The target is a DUF1491 domain-containing protein from Hyphomonadaceae.

Target sequence: MPTQIWVEALIRRAQLAGAAGFVVHAGDAARGDVVIKVADLSGGARVYVPRTGMDGCRRFAALDAQGVGPDEASADDYFNRARQRDADVWLVEIEDPQGRHFLTEPVEP

Starting minibinder sequence: DAADRIRAAMRIARDLKRQFGDDPDARQIVFAFDRALNGRGSEEELRRSLRRLLRHARNFARERNVDFDFDFFDDD

Predicted starting complex, target first:
């Protein structure tokens, strides 16, 4: 599945649940990696990045242990650095008071 | 002033729709403006929502290298 279509599907799932999704930076439409920020609208945020699981399947991991979050400013700093390092990366923001990410892949705790 | 924030938000949403109506990313921002303006959250929740949406609109303009005047009002 092209990255652009995957991102559109993610945002649509968020919208159908009453949340919001925005493309902060559009990367490579076919093969760009996706970094996701989930803002809880109360000053908090988490950042999720793709990982290869032990079984070789795609999964996502929150960057909480790397000091990204829980404040939104630290998540925004990560977004800015990721954008500068890789123009092909997609930067997507989900806004949901419940902090839901709407990913369908496994997410590490 | 709440009324001024609402008027500015409505102007920005109209300008985005007029200028970028076929752009999927702009449509997401316009949809979010419409939802916020029609919602029944507290005044503070609305203010925060509109502030975030204006940031998204500014970012959209920057990503397209477009000078989009968000302070522009009723010019002929």
């Amino acid at each position: 599945m092209p990255t652009q279509i995957w991102v559109e599907a993610l945002i649509r799932r968020a919208q159908l649940a009453g949340a919001a999704g925005f493309v902060v930076h559009a990367g490579d439409a076919a093969r760009g990696d996706v970094v996701i920020k989930v803002a809880d609208l109360s000053g908090g945020a988490r950042v999720y990045v793709p990982r290869t699981g032990m079984d070789g399947c795609r999964r996502f991991a929150a960057l909480d242990a790397q000091g990204v979050g829980p404040d939104e400013a630290s998540a925004d700093d990560y977004f800015n650095r990721a954008r500068q390092r890789d123009a092909d990366v997609w930067l997507v923001e989900i806004e949901d008071p419940q902090g839901r990410h709407f990913l369908t892949e496994p997410v590490e705790p | 002033d709440a009324a001024d924030r609402i008027r500015a938000a409505m102007r920005i949403a109209r300008d985005l729709k007029r200028q970028f109506g076929d752009d999927p990313d702009a449509r997401q921002i316009v949809f979010a403006f419409d939802r916020a303006l029609n919602g029944r959250g507290s005044e503070e929740e609305l203010r925060r929502s509109l502030r975030r949406l204006l940031r998204h609109a500014r970012n959209f303009a920057r990503e397209r290298n477009v000078d989009f005047d968000f302070d522009f009002f009723d010019d002929d």

The structures and binding effects described here may be plausible, but all are computed and none is measured.

## Round 1: Positions 12, 15 and 28

The binder takes three mutations: isoleucine 12 to leucine, aspartate 15 to glutamate and glutamine 28 to aspartate. The first two sit in helix 1 with no lasting target contact, while Gln28, in helix 2, rests against the target's Ile11 and hydrogen-bonds to its Gln15.

The variant is predicted to bind far more weakly, so the starting design remains the incumbent. No reliable binding pose emerges. Position 28 is the likeliest cause, since a shorter, charged side chain should suit Ile11 poorly.

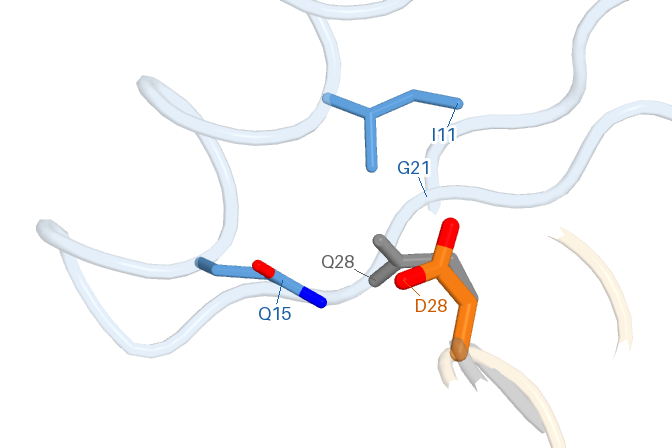
Glutamine 28 to aspartate, overlaid on the earlier pose near target Ile11, Gln15 and Gly21, with the old side chain gray, the new one orange and target residues blue. Throughout, dashed lines are the polar contacts of just the one model drawn; the text goes by what most predictions agree on, which may be fewer bonds.

## Round 2: Positions 25 and 35

In helix 2, aspartate 25 goes to proline and arginine 35 to glutamine. Asp25 lies against target Val23. Arg35 touches target Gly18 and hydrogen-bonds to the backbone of Gln15, Gly18 and Ala19.

The pair is predicted to boost binding and becomes the incumbent. Pro25 keeps the Val23 contact, the binder's Pro24 now meets target Glu8, and Gln35 makes no lasting contact. Proline plausibly suits a valine better than a carboxylate does and may stiffen the start of the helix, though either mutation could supply the gain.

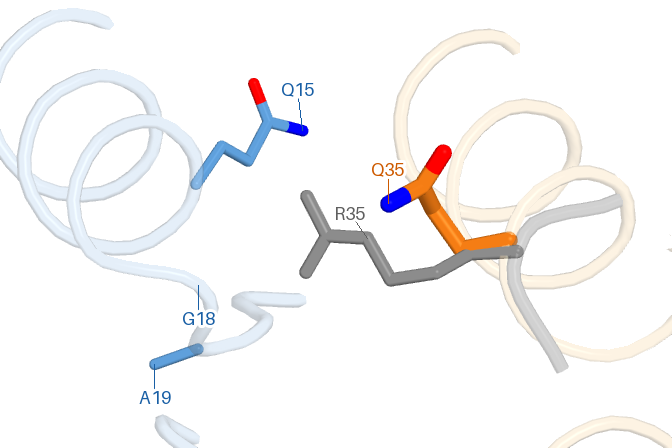
Arginine 35 to glutamine beside target Gln15, Gly18 and Ala19.

## Round 3: Positions 31 and 59

Phenylalanine 31 changes to threonine and asparagine 59 to aspartate. Phe31, in helix 2, leans on target Gln15, and Asn59, in helix 3, hydrogen-bonds to the backbone of target Val24.

This design underperforms the incumbent in silico by a wide margin. Thr31 only grazes Gln15, Asp59 disengages, and the binder's Glu63 stops packing against target His25. Threonine is probably too short to replace the ring, and aspartate lacks the amide's ability to donate a hydrogen bond.

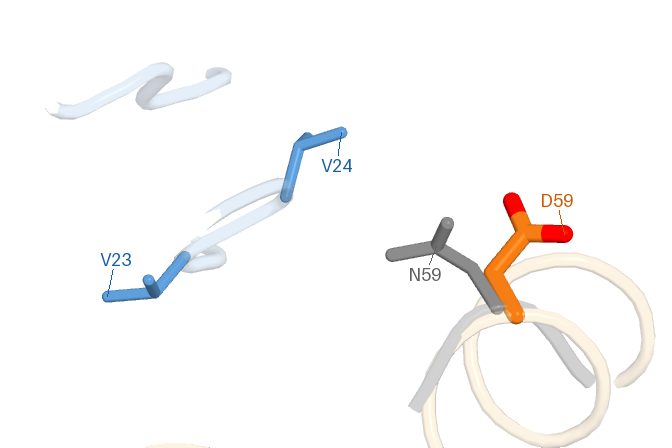
Asparagine 59 to aspartate near target Val23 and Val24.

## Round 4: Positions 25 and 29

The mutations are proline 25 to valine and isoleucine 29 to glutamate, both in helix 2. Pro25 contacts target Val23, and Ile29 contacts target Phe22.

Together they are predicted to destabilize the complex severely, and neither is kept. The binder finds no dependable placement. Valine stays nonpolar, so suspicion falls mainly on the charge that Glu29 would press against an aromatic ring.

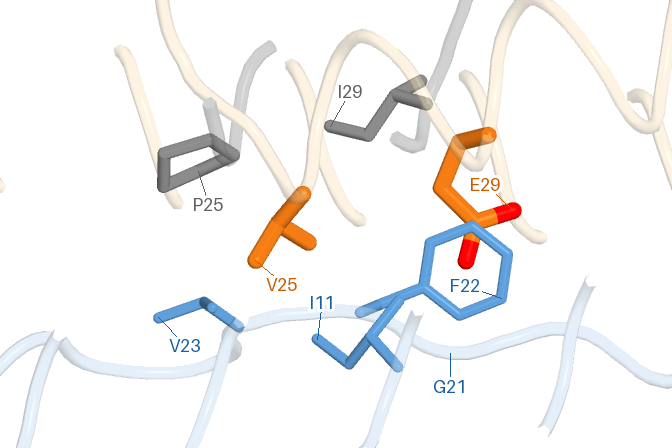
Proline 25 to valine and isoleucine 29 to glutamate, overlaid on the earlier pose near target Ile11, Phe22 and Val23.

## Round 5: Positions 1, 31 and 35

This round changes aspartate 1 to glycine, phenylalanine 31 to tyrosine and glutamine 35 to methionine. Of the old residues, only Phe31 has a steady partner, target Gln15.

The variant is predicted to bind more tightly and takes over as the incumbent. Tyr31 still lies against Gln15, while Gly1 and Met35 make no lasting contact. Tyrosine's polar edge may suit the glutamine, and methionine generally favors helices, but the contacts do not explain the gain.

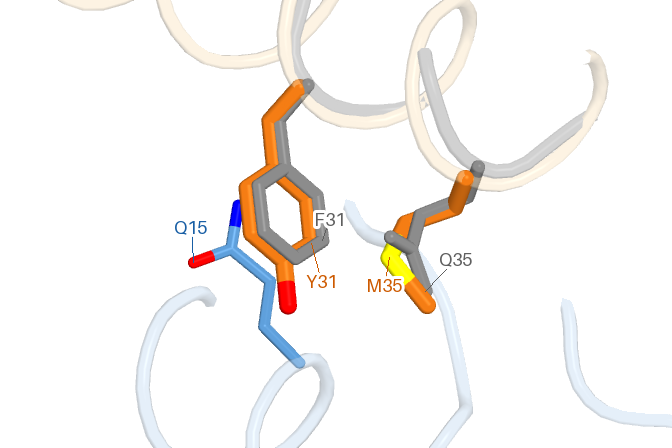
Phenylalanine 31 to tyrosine and glutamine 35 to methionine, with target Gln15.

## Round 6: Positions 52 and 55

In helix 3, arginine 52 becomes serine and arginine 55 becomes lysine. Arg52 forms salt bridges with target Glu72, Glu93 and Glu95 and packs against Leu41 and Glu95, despite the like charge of nearby Lys37. Arg55 has no steady partner.

The mutations are predicted to diminish binding sharply and are dropped. Ser52 only hydrogen-bonds to Glu95, while Lys55 takes over the salt bridges, also close to Lys37. Charge pairing alone thus seems insufficient, perhaps because Arg52's packing goes unreplaced.

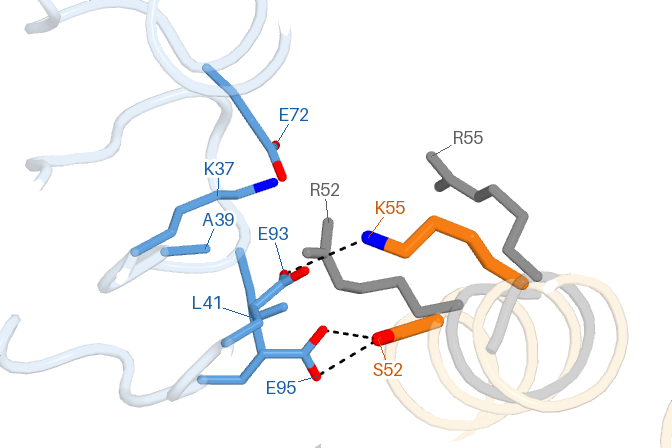
Arginine 52 to serine and arginine 55 to lysine near target Lys37, Leu41, Glu72, Glu93 and Glu95.

## Round 7: Positions 6 and 34

Isoleucine 6, in helix 1, goes to phenylalanine, and aspartate 34, in helix 2, to glutamate. Neither old residue touches the target consistently.

Predicted binding is essentially unchanged, and the incumbent stays. The new side chains also lack lasting target contacts, which probably explains why they matter so little.

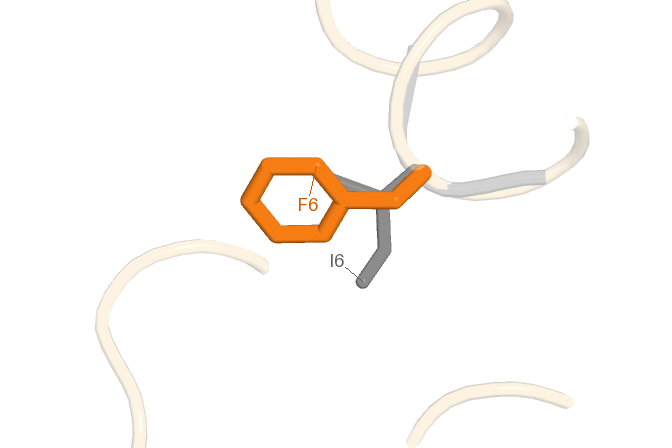
Isoleucine 6 to phenylalanine, with no target residue near enough to draw.

## Round 8: Positions 53 and 56

Helix 3 receives leucine 53 to valine and histidine 56 to valine. Both old residues press on target Phe22, and His56 also contacts Glu93 and hydrogen-bonds to Glu95.

Much weaker binding is predicted, so the pair is discarded. No trustworthy pose results. Valines probably fall short of Phe22, cannot supply the hydrogen bond, and may unsettle the helix with their branching near the backbone.

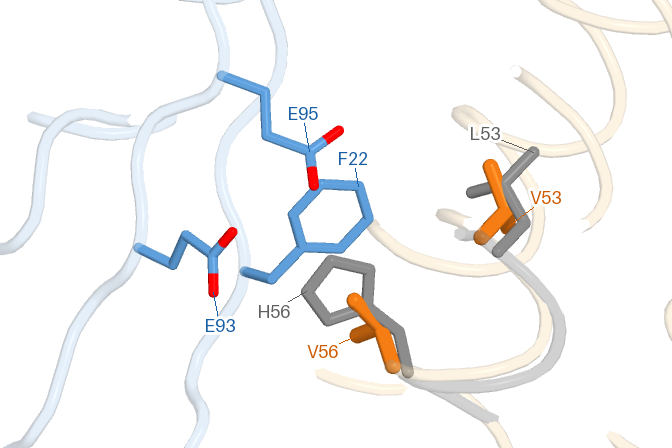
Leucine 53 to valine and histidine 56 to valine, overlaid on the earlier pose near target Phe22, Glu93 and Glu95.

## Round 9: Positions 56 and 63

Histidine 56 changes to methionine and glutamate 63 to methionine. His56 spans target Phe22, Glu93 and Glu95. Glu63, further along helix 3, packs against and hydrogen-bonds to target His25 and forms a salt bridge with Arg83.

In silico, the variant badly underperforms the incumbent, and its position on the target is uncertain. Methionine offers length but neither charge nor good hydrogen bonding, which these polar partners appear to need.

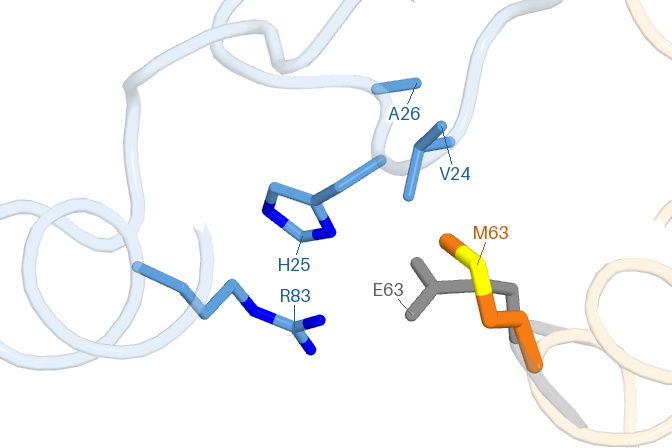
Glutamate 63 to methionine, overlaid on the earlier pose near target His25 and Arg83.

## Round 10: Positions 31 and 63

Here tyrosine 31 goes to aspartate and glutamate 63 to glycine. Tyr31 covers target Gln15, while Glu63 engages target His25 and Arg83.

The result is a design predicted to bind far more weakly, which is set aside. Neither new residue holds a target contact. Both probably lack the reach, and glycine may also loosen helix 3.

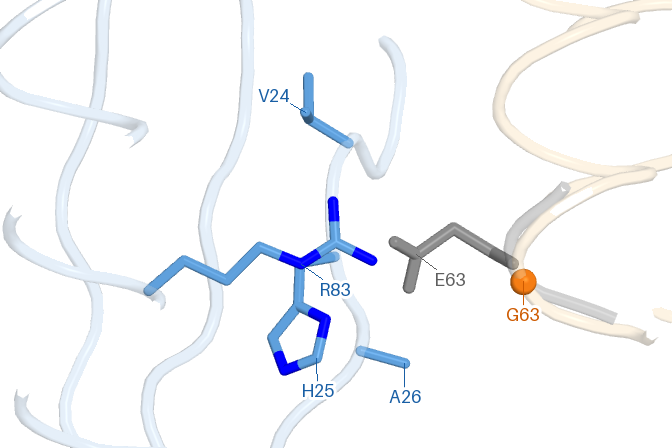
Glutamate 63 to glycine beside target His25 and Arg83.

## Round 11: Positions 32 and 52

The mutations are alanine 32 to tryptophan and arginine 52 to lysine. Ala32, in helix 2, sits against target Phe22, and Arg52 links the target's Glu72, Glu93 and Glu95 while touching Leu41.

The pair is predicted to destabilize the complex greatly and is not retained. Trp32 spreads across target Gly18, Ala19, Ala20 and Phe22, and the binder's Gln28 gains a hydrogen bond to target Gln15. Lys52 still packs against Leu41 and Glu95 but pairs its charge only with Glu95. Lysine seems unable to match arginine's broad guanidinium group, and tryptophan may crowd a snug site.

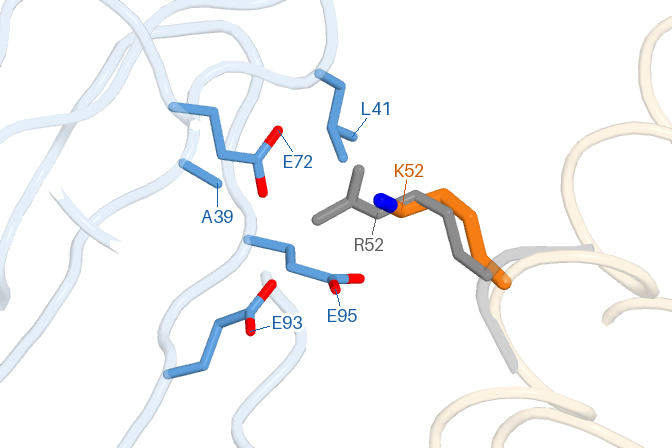
Arginine 52 to lysine near target Leu41, Glu72, Glu93 and Glu95.

## Round 12: Positions 24 and 29

Proline 24 becomes histidine and isoleucine 29 becomes glutamate. These helix 2 residues contact target Glu8 and Phe22, respectively.

Predicted binding is greatly diminished, leaving the incumbent in place. There is no credible pose to inspect. Glu29 is shared with round 4, which strengthens the inference that Phe22 needs a nonpolar neighbor, although the mutation is never tested alone.

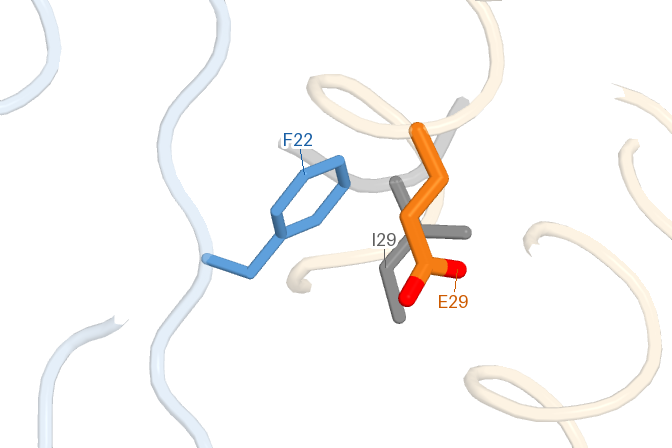
Isoleucine 29 to glutamate, overlaid on the earlier pose beside target Phe22.

## Round 13: Positions 53 and 63

Leucine 53 changes to methionine and glutamate 63 to asparagine. Leu53 rests on target Phe22, and Glu63 pairs with target His25 and Arg83.

The incumbent far outperforms this variant in silico. Met53 keeps the Phe22 contact. Asn63 packs against target His25 and Ala26 and hydrogen-bonds to the backbone of Val23 and Ala26, but has no salt bridge. In helix 2, Gln28 trades target Ile11 for Gln15 and Phe22, while Pro24 and Pro25 lose their contacts. The binder appears to shift, possibly because its tie to Arg83 is gone.

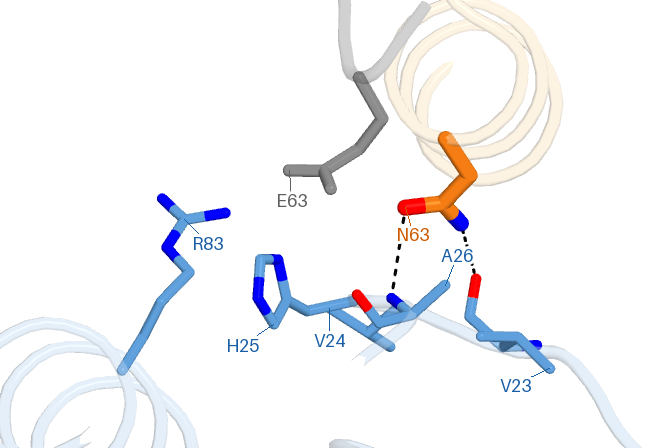
Glutamate 63 to asparagine near target Val23, His25, Ala26 and Arg83.

## Round 14: Positions 31 and 59

This round changes tyrosine 31 to phenylalanine and asparagine 59 to arginine. Tyr31 lies against target Gln15, and Asn59 hydrogen-bonds to the backbone of target Val24.

The mutations are predicted to diminish binding steeply, and both are dropped. Phe31 still meets Gln15, while Arg59 packs against Val24 and bonds to the backbone of Val23. The binder's Pro25 loses Val23, and Glu63 loses its hydrogen bond to His25 and its salt bridge to Arg83. Earlier incumbents accommodate Phe31, so the long, positive arginine is the likelier disruption.

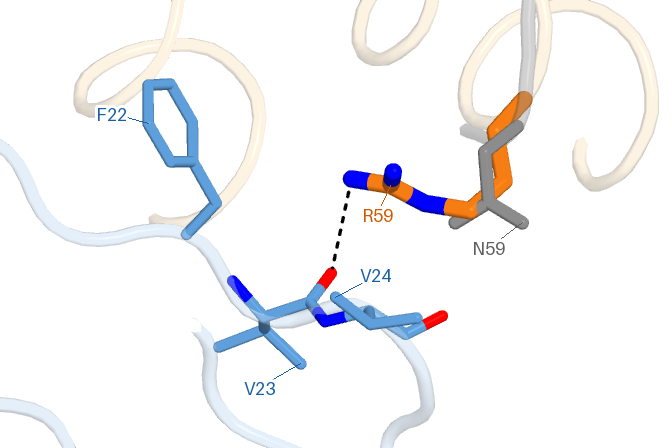
Asparagine 59 to arginine beside target Phe22, Val23 and Val24.

## Round 15: Positions 12, 25 and 52

Isoleucine 12 goes to leucine, proline 25 to alanine and arginine 52 to serine. Ile12 has no steady partner, Pro25 touches target Val23, and Arg52 engages target Leu41 and the glutamate cluster.

The variant is predicted to bind much more weakly and is not kept. Leu12 and Ala25 make no lasting contact, and Ser52 hydrogen-bonds to Glu95. The binder's Arg55 now pairs with target Glu93 and Glu95, close to Lys37. As in round 6, position 55 seems a poor substitute for Arg52, and losing Val23 may add to the cost.

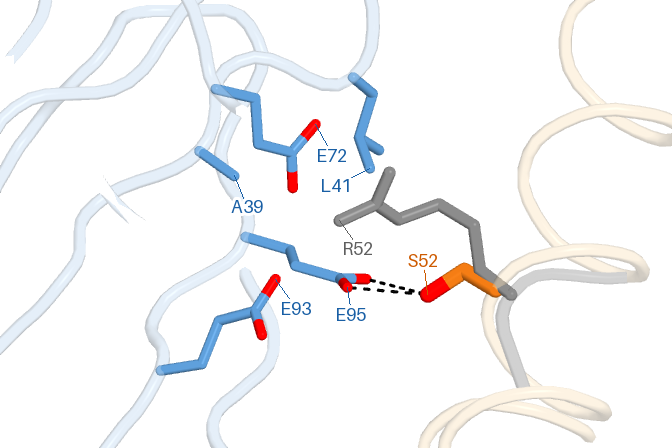
Arginine 52 to serine near target Leu41, Glu72, Glu93 and Glu95.

## Round 16: Positions 32 and 52

The mutations are alanine 32 to leucine and arginine 52 to leucine. Ala32 abuts target Phe22, and Arg52 reaches target Leu41, Glu72, Glu93 and Glu95.

This pair is predicted to destabilize the complex heavily, so the incumbent stands. No convincing pose forms. Leu52 cannot pair with the glutamates and Leu32 may be too bulky, but their effects cannot be separated.

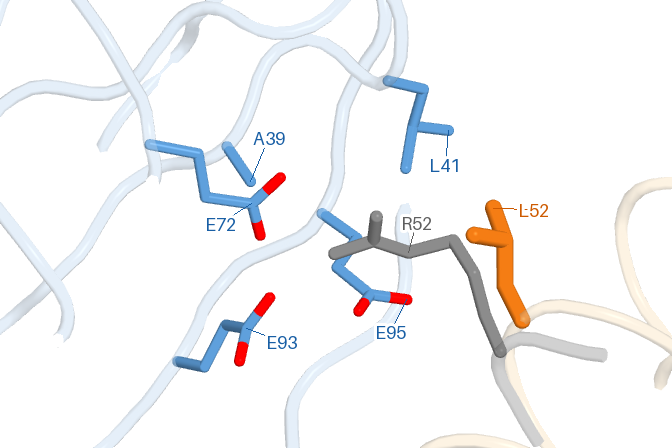
Arginine 52 to leucine, overlaid on the earlier pose near target Leu41, Glu72, Glu93 and Glu95.

## The resulting design

The best design is the round 5 incumbent, which differs from the start by Gly1, Pro25, Tyr31 and Met35. It is predicted to bind far more tightly than the start, with a confidently modelled interface.

Final sequence: GAADRIRAAMRIARDLKRQFGDDPPARQIVYAFDMALNGRGSEEELRRSLRRLLRHARNFARERNVDFDFDFFDDD

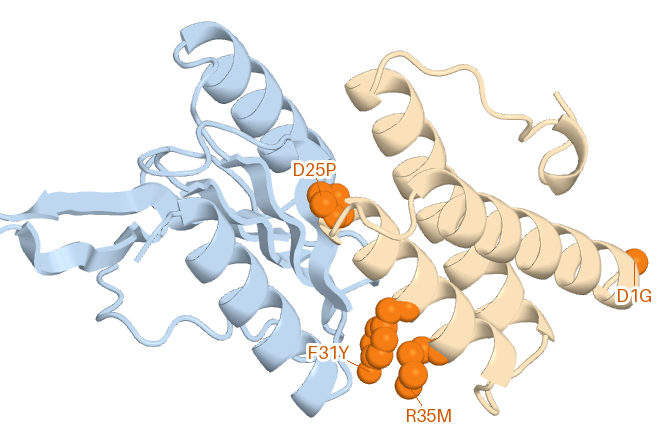
The whole final complex, with the target pale blue, the binder pale orange and side chains that differ from the start as orange spheres.

## What the target wants

The predictions favor a binder whose helices 2 and 3 close around target Phe22, using nonpolar Ile29 and Leu53, a small Ala32, and His56, which also hydrogen-bonds to target Glu95. Along helix 2, they favor prolines at 24 and 25 against target Glu8 and Val23, glutamine at 28 against Ile11, and an aromatic ring at 31 against Gln15. Along helix 3, they favor Arg52 for the target's Leu41, Glu72, Glu93 and Glu95, a neutral Asn59 for the Val24 backbone, and Glu63 for His25 and Arg83.

Because every round combines mutations, each preference is an inference. The changes to avoid appear to be acids at 28, 29 or 31, bulk at 32, valines at 53 and 56, charge at 59, and replacing Arg52 or Glu63, even when new contacts seem to compensate. Positions 1, 6, 34 and 35 look more tolerant of change.